The target is carbon monoxide dehydrogenase subunit G from Bacteroidota, or possibly one domain of it.

Target sequence: MQLTGSHVVNAPVQTIWAMLMDTDVLAQIVPAVSRLEKVAENEYKAIAEIKLGPVSGSFSGSLSLADIRENEGYTLLVKQNSKIGNADATVNMALKPVGDNQTEVSFDGNARLSGLLARTGQRVISGVATTLTKQFFENLEGAVANAQ

Starting nanobody, numbered sequentially along the chain: EVQLVESGGGLVQPGGSLRLSCAASGRTSSTHIMAWFRQAPGQEREFVAGITWSSGIALYADSVRGRFTNSRDNSKNTLYLQMNSLRAEDTAVYYCAASGVSGFKKYLRPELYDYWGQGTLVTVSS

Here is the predicted structure of the unmutated complex.
Amino acid sequence: MQLTGSHVVNAPVQTIWAMLMDTDVLAQIVPAVSRLEKVAENEYKAIAEIKLGPVSGSFSGSLSLADIRENEGYTLLVKQNSKIGNADATVNMALKPVGDNQTEVSFDGNARLSGLLARTGQRVISGVATTLTKQFFENLEGAVANAQ
Amino acid sequence: EVQLVESGGGLVQPGGSLRLSCAASGRTSSTHIMAWFRQAPGQEREFVAGITWSSGIALYADSVRGRFTNSRDNSKNTLYLQMNSLRAEDTAVYYCAASGVSGFKKYLRPELYDYWGQGTLVTVSS
Repeated sequence: MQLTGSHVVNAPVQTIWAMLMDTDVLAQIVPAVSRLEKVAENEYKAIAEIKLGPVSGSFSGSLSLADIRENEGYTLLVKQNSKIGNADATVNMALKPVGDNQTEVSFDGNARLSGLLARTGQRVISGVATTLTKQFFENLEGAVANAQ
Repeated sequence: EVQLVESGGGLVQPGGSLRLSCAASGRTSSTHIMAWFRQAPGQEREFVAGITWSSGIALYADSVRGRFTNSRDNSKNTLYLQMNSLRAEDTAVYYCAASGVSGFKKYLRPELYDYWGQGTLVTVSS
């Protein structure tokens, strides 16, 4: 399953980078997350509560960062478990300045689903992914606005 | 254990300024967010401003954005709140708070903070 998204955020790249690297800010940005705990350098434990129709439940697992390029991007490795199945994803995150106070935040990746999640129709799963993508960018914009 | 001591409160006219200080001592290395809350008589404590410990990112309530500035001095373990253009509705007891637990959504809620100061009164009156 492909995961893609892009949004231009009204902030300098350094500000957005600092937010994405700060666990306490990131917990406000990641959709559905109730807890994001840093357990080691570039490793997190995450708990999420998703309530999107047939994809509803409590998810828990790990998030890891690799290939970190300060102010430019990283690879996000996701392993989440739930009663309805697991989701494993590899997502490349990129930040690109596109104006004085504007940064394009984009991601591109792939997810592998198992269990009941794997038997859920692709259209339903894609709809959930689109919703979470919209929430992520809305929360990021909110964090930028709130920090001003 | 973290101990927090606020200072800098007082009486000020509308449009005036005050600078609040919160001195932190003890095991401050475990702090993830420091914040200012305020409580007016008969009201619940409300979030005013916060700062993340690791990156120094300041966060503000809508009611104070543009008027208040949150900052820290790591060499003194002190959090500051510069309050400008004060209004009568800013009258409250201001509390400094610290959280030792990271990554909770809704850090704006008082129950997520482990350590509190005793408060400093700010009165905005003509």

All structures and effects on binding described here are computed predictions, not measurements.

## Variant 1: positions 33, 55 and 105

Ile33→Tyr/Ser55→His/Lys105→Gln is predicted to be damaging. In the starting nanobody, Ile33 (CDR1) rests against target Asp24, Ser55 (CDR2) hydrogen-bonds to target Asp22, and Lys105 (CDR3) bonds to the target backbone at Ala27, Gln28 and Val30. The variant cannot be placed reliably on the target. Glutamine lacks the charge that suits lysine to backbone carbonyls, although either new ring could also interfere.

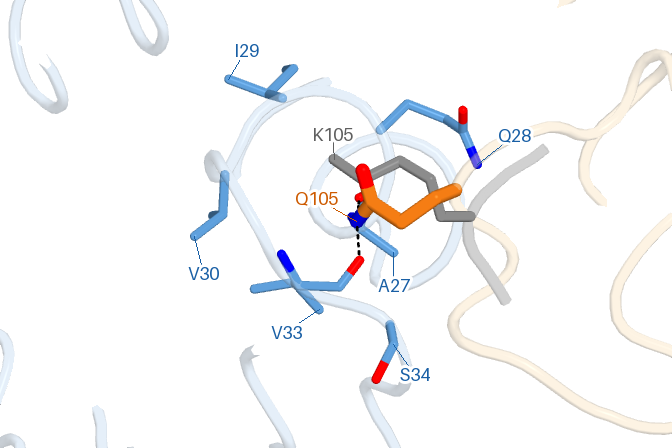
Lys105→Gln near target Ala27, Gln28 and Val30, with the old side chain gray, the new one orange and target residues blue. These views use one predicted model apiece and draw its polar contacts as dashes; the text counts only contacts that most of the models share.

## Variant 2: positions 29, 107 and 112

Ser29→Phe/Tyr107→Arg/Leu112→Tyr is expected to hurt. Only Tyr107, in CDR3, has a steady contact beforehand, lying against target Gln28. No dependable binding mode emerges afterwards. Exchanging this ring for a flexible cation is a plausible cause, but the other mutations could disturb the loops indirectly.

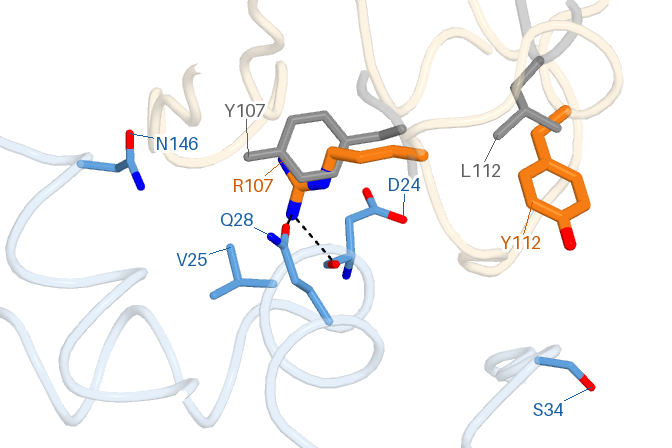
Tyr107→Arg and Leu112→Tyr, with target Asp24, Val25 and Gln28.

## Variant 3: positions 59 and 105

Leu59→Arg/Lys105→Thr gives a predicted loss. Leu59 in CDR2 only grazes target Asn146, whereas Lys105 packs against target Ala27, Gln28 and Val33 besides bonding to the backbone. The variant's placement is uncertain, perhaps because threonine is short, uncharged and unable to span that site.

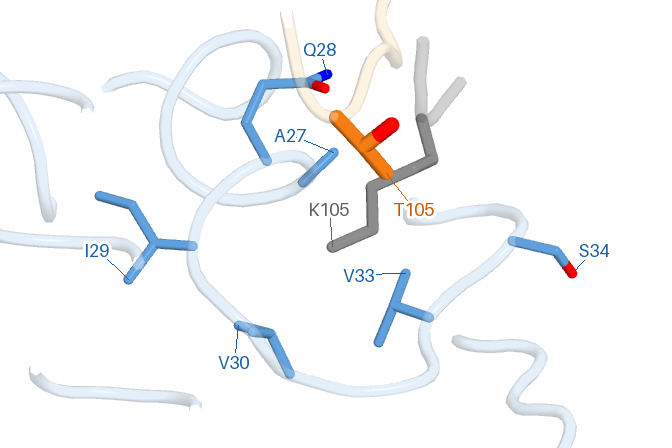
Lys105→Thr laid onto the earlier pose, near target Ala27, Gln28 and Val33.

## Variant 4: positions 54, 58 and 102

For Ser54→Lys/Ala58→Lys/Ser102→Asp, the predicted effect is negative. Ser54 in CDR2 hydrogen-bonds to target Asp22, Ala58 brushes target Asn146 and Ala147, and Ser102 in CDR3 lies loosely against the target around Asp24 and Arg35. No convincing complex is obtained. The new aspartate may be repelled by target Asp24, or Lys58 may crowd its surroundings.

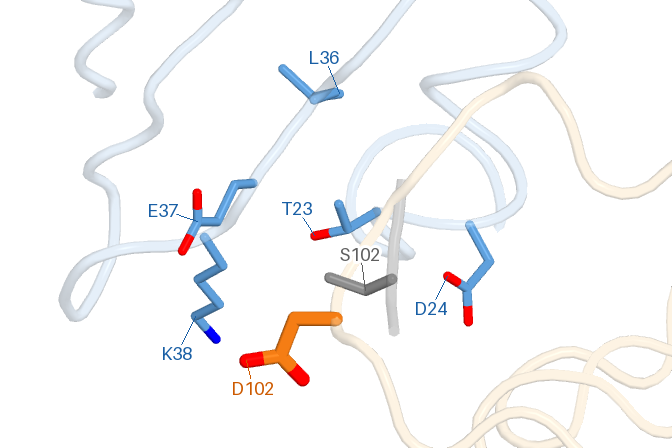
Ser102→Asp, with target Asp24, Glu37 and Lys38.

## Variant 5: positions 54 and 103

Ser54→Lys/Gly103→Tyr is expected to hurt. In CDR3, Gly103 uses its backbone to hydrogen-bond to target Asp24 and to the backbone of target Leu36. Such a close approach probably leaves little room for a ring. The variant has no reliable pose, and the loss of the Ser54 hydroxyl may also contribute.

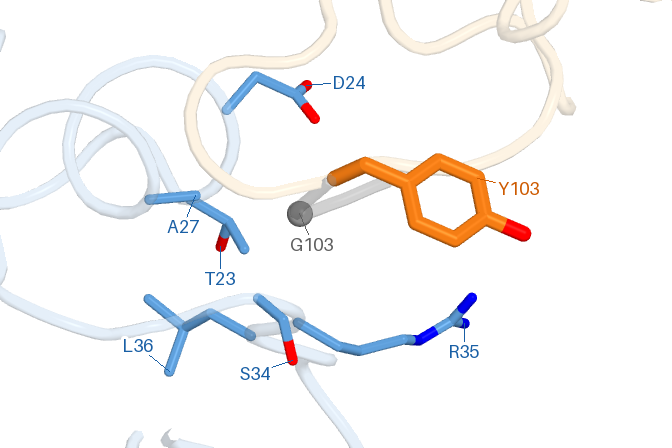
Gly103→Tyr laid onto the earlier pose, between target Asp24 and Leu36.

## Variant 6: positions 52, 59 and 105

A predicted loss follows Thr52→Ser/Leu59→Val/Lys105→Asp, and the complex becomes uncertain. Thr52 in CDR2 packs against and hydrogen-bonds to target Asp22, and serine retains its hydroxyl, while Leu59 is peripheral. Reversing the charge at 105 is the likeliest cause, since a carboxylate cannot donate hydrogen bonds to target carbonyls.

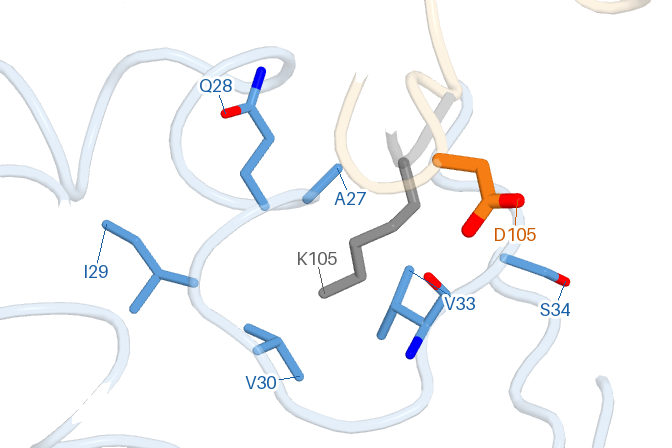
Lys105→Asp, with target Ala27, Gln28 and Val30.

## Variant 7: positions 58 and 104

Ala58→Ser/Phe104→Met is predicted to be advantageous and becomes the parent sequence. In CDR3, Met104 preserves phenylalanine's backbone hydrogen bond to target Gln28 and its packing against target Arg35. Ser58 extends a light contact to target Gln148, and the binder's Ser102 gains a backbone hydrogen bond to Arg35. Flexible methionine may let the loop settle more closely, but the two mutations cannot be separated.

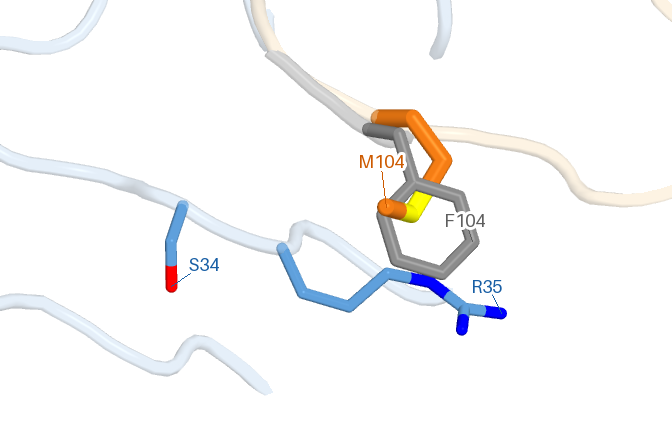
Phe104→Met beside target Ser34 and Arg35.

## Variant 8: position 108

Leu108→Gln is expected to help and is carried forward. Neither side chain makes steady contact with the target from this CDR3 position. Elsewhere, framework Tyr60 alters its backbone hydrogen bonding to target Asn146, and Lys105 loses its bond to the backbone of target Gln28. These changes do not explain the gain, which may arise from an indirect effect on the loop.

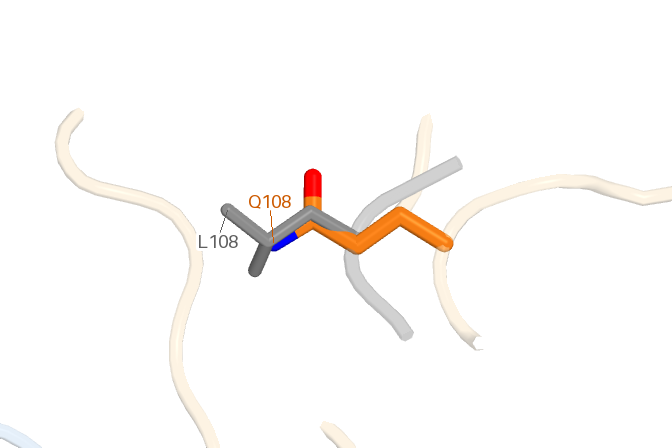
Leu108→Gln, with no target residue near enough to be drawn.

## Variant 9: positions 52, 57 and 107

Thr52→Val/Ile57→Val/Tyr107→Met produces a large predicted loss. The nanobody shifts, and in CDR2 Val57 leaves target Ala18 and Met19 for Ala143 and Ala147 while keeping Val25. Met107 still meets target Gln28, and the binder's His32 takes over from Ile33 at target Asp24. Val52 has no hydroxyl for target Asp22, and the binder's Ser55 also lets go of that residue. Losing both contacts with this carboxylate may account for the damage.

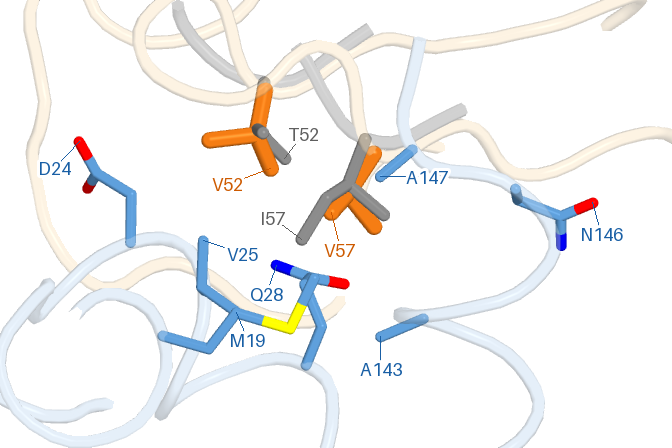
Ile57→Val and Thr52→Val, with the old binder laid onto the new pose near target Asp24, Val25 and Ala143.

## Variant 10: positions 54, 59 and 102

Ser54→Arg/Leu59→Pro/Ser102→Phe is predicted to be severely damaging, leaving no trustworthy pose. In the parent sequence, Ser54 bonds to target Asp22, Leu59 skims target Asn146, and the Ser102 backbone bonds to target Arg35. Proline could distort the strand leaving CDR2, and phenylalanine could obstruct CDR3, but no single cause is isolated.

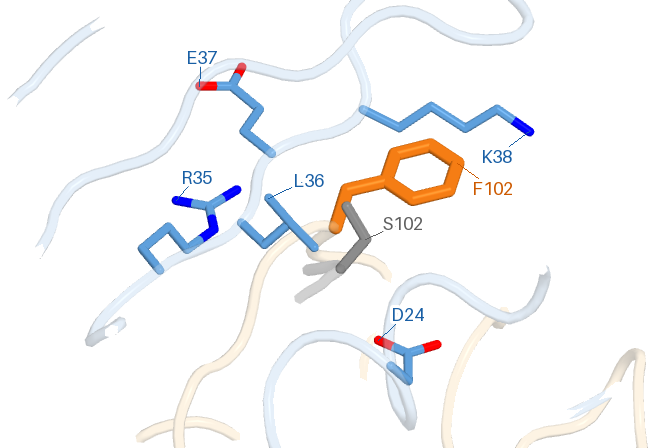
Ser102→Phe laid onto the earlier pose, near target Asp24, Arg35 and Leu36.

## Variant 11: positions 33, 57 and 103

The predicted effect of Ile33→Asp/Ile57→Val/Gly103→Leu is strongly negative, and no binding mode is resolved. Aspartate places a like charge where Ile33 touches target Asp24, while leucine adds bulk where Gly103 meets the target backbone. Both seem more disruptive than trimming Ile57 against target Ala18, Met19 and Val25.

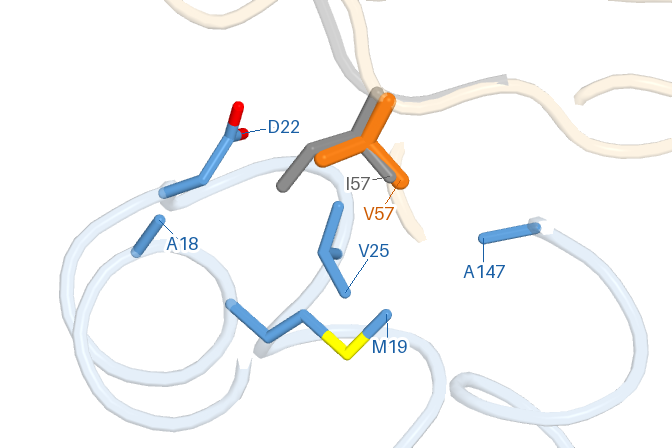
Ile57→Val laid onto the earlier pose, beside target Ala18, Met19 and Val25.

## Variant 12: positions 52, 55 and 103

Thr52→Val/Ser55→Gly/Gly103→Val is expected to hurt considerably. It strips away the Thr52 and Ser55 hydroxyls that bond to target Asp22 and puts a branched side chain next to target Asp24 and Leu36. The variant cannot be positioned with confidence, consistent with disruption of both CDR2 and CDR3.

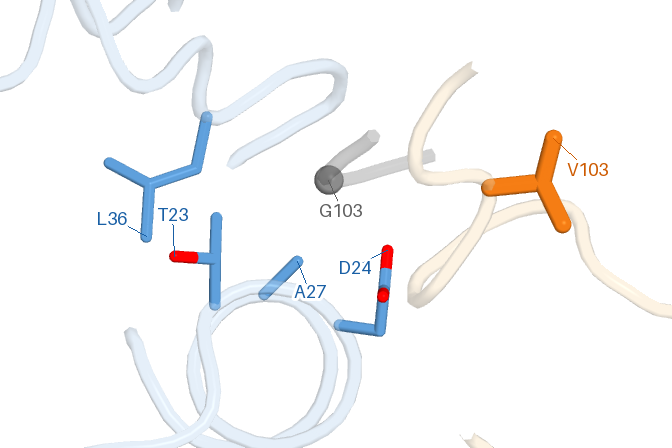
Gly103→Val laid onto the earlier pose, near target Asp24 and Leu36.

## Variant 13: positions 58, 104 and 107

Ser58→Ala/Met104→Phe/Tyr107→Phe brings a large predicted loss. It reverses variant 7 and removes a hydroxyl at 107. Yet Phe104 packs against target Arg35, Phe107 remains on target Gln28, and the binder's Lys105 recovers contacts with Ala27 and Gln28. The contacts do not account for the loss, although it agrees with the earlier preference for Ser58 and Met104 together.

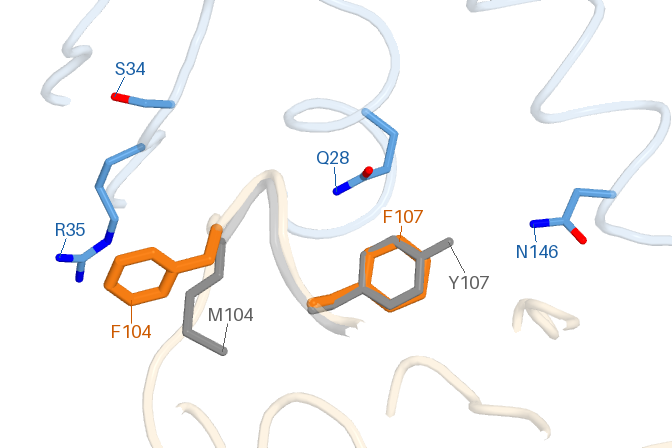
Met104→Phe and Tyr107→Phe, with target Gln28, Ser34 and Arg35.

## Variant 14: position 105

Lys105→Arg is predicted to be tolerated, with essentially no change, and the parent sequence is retained. Arginine keeps lysine's hydrogen bonds to the target backbone at Ala27 and Val30, adds one at Val33, and preserves the backbone pairing with Ser34. Either long cation therefore appears to suit this site.

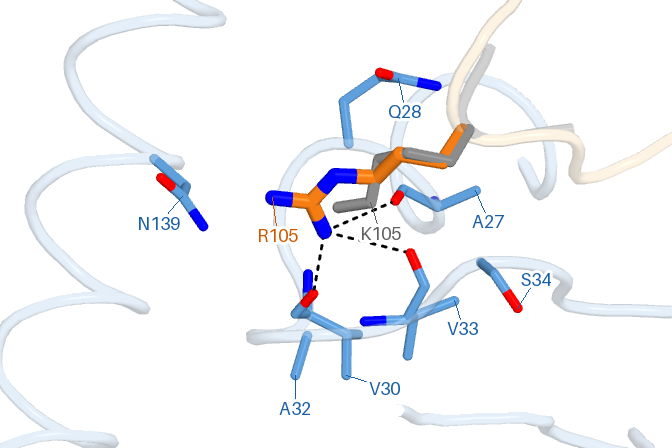
Lys105→Arg among target Ala27, Val30, Val33 and Ser34.

## Variant 15: positions 54, 57 and 105

Ser54→Arg/Ile57→Val/Lys105→Arg yields a predicted gain and becomes the parent sequence. Arg54 only brushes target Asp22, to which serine was bonded, and Arg105 retains the bond to the backbone of target Val30. Val57 trades target Ala18 and Met19 for Ala143, while the binder's Thr52 moves from Asp22 towards Val25. His32 replaces Ile33 at target Asp24 and adds a hydrogen bond.

The arrangement resembles variant 9, which shares Val57, but here Ser55 keeps its hold on Asp22, which may matter. Each mutation has already appeared in a neutral or losing variant, so the benefit can be assigned only to the combination.

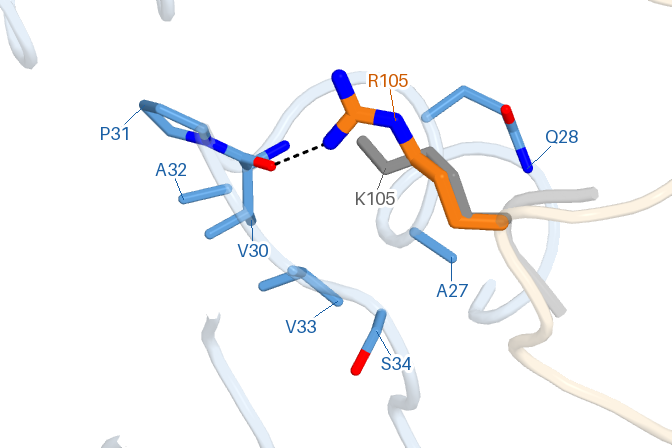
Lys105→Arg, with target Gln28, Val30, Val33 and Ser34.

## Variant 16: positions 31, 33 and 113

Thr31→Ile/Ile33→Phe/Tyr113→Phe is expected to help and is carried forward. None of these CDR1 and CDR3 positions touches the target steadily before or after mutation, and the binder's Tyr107 loses its contact with target Gln28. The interface offers no explanation, though the more hydrophobic side chains might support the loops from within.

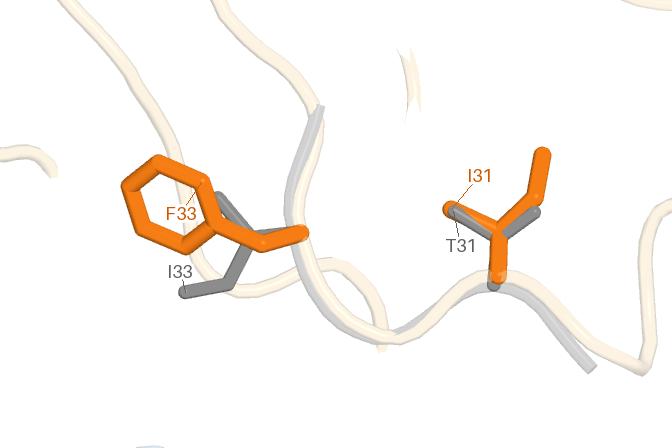
Ile33→Phe and Thr31→Ile, with no target residue within drawing range.

## Variant 17: positions 57, 102 and 103

Val57→His/Ser102→Leu/Gly103→Pro is predicted to be highly damaging, and no credible complex results. Histidine brings a polar ring to the nonpolar patch at target Val25 and Ala143, and leucine enlarges a residue that lightly touches Asp24 and Leu36. Proline lacks an amide hydrogen and restricts the backbone, so it probably cannot reproduce the hydrogen bonds of Gly103.

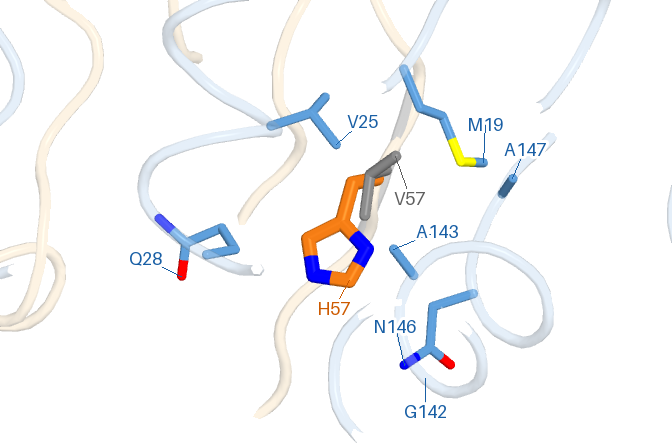
Val57→His laid onto the earlier pose, near target Val25 and Ala143.

## What the target asks of a binder

The best design is variant 16, which combines the mutations of variants 7, 8, 15 and 16. It has a confidently modelled interface and a large predicted gain over the start.

Final sequence: EVQLVESGGGLVQPGGSLRLSCAASGRTSSIHFMAWFRQAPGQEREFVAGITWRSGVSLYADSVRGRFTNSRDNSKNTLYLQMNSLRAEDTAVYYCAASGVSGMRKYQRPELFDYWGQGTLVTVSS

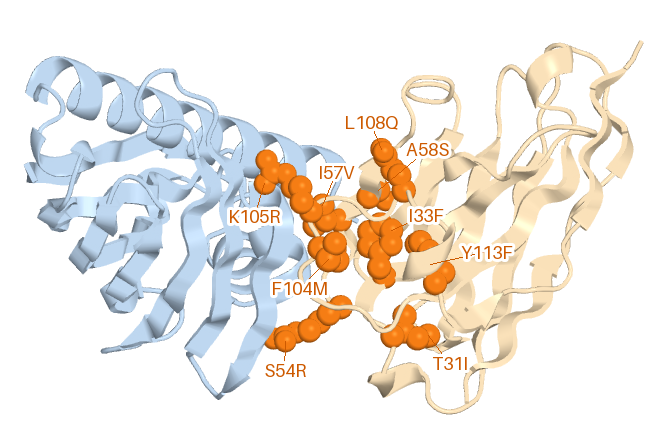
The final complex, with the target pale blue, the binder pale orange and side chains that differ from the start as orange spheres.

The predictions favor a CDR3 that lies close against the target strand from Ser34 to Leu36. Position 103 appears to need glycine, whose backbone bonds to target Asp24 and Leu36. Met104, introduced together with Ser58, packs against target Arg35. Position 105 suits lysine or arginine, long enough to reach the target backbone at Ala27 and Val30.

The target's acidic residues favor hydrogen-bond donors, with the binder's Ser55 at Asp22 and His32 at Asp24, and Arg54 resting against Asp22. The binder's Thr52 and a compact aliphatic residue at 57 cover target Val25, with Val57 also reaching Ala143. The backbones of binder Gly56 and Ser58 pair with those of target Gln148 and Asn146. Away from the interface, Gln108 and the combination of Ile31, Phe33 and Phe113 are favored for reasons the contacts leave unclear.

The predictions argue against any side chain at 103, short or uncharged residues at 105, bulk at 102, acidic groups near target Asp24, and abandoning Asp22. Variants replacing Tyr107 also fare poorly, even though its contact is absent from the final model. These cautions all come from combined mutations and are less certain for any one position.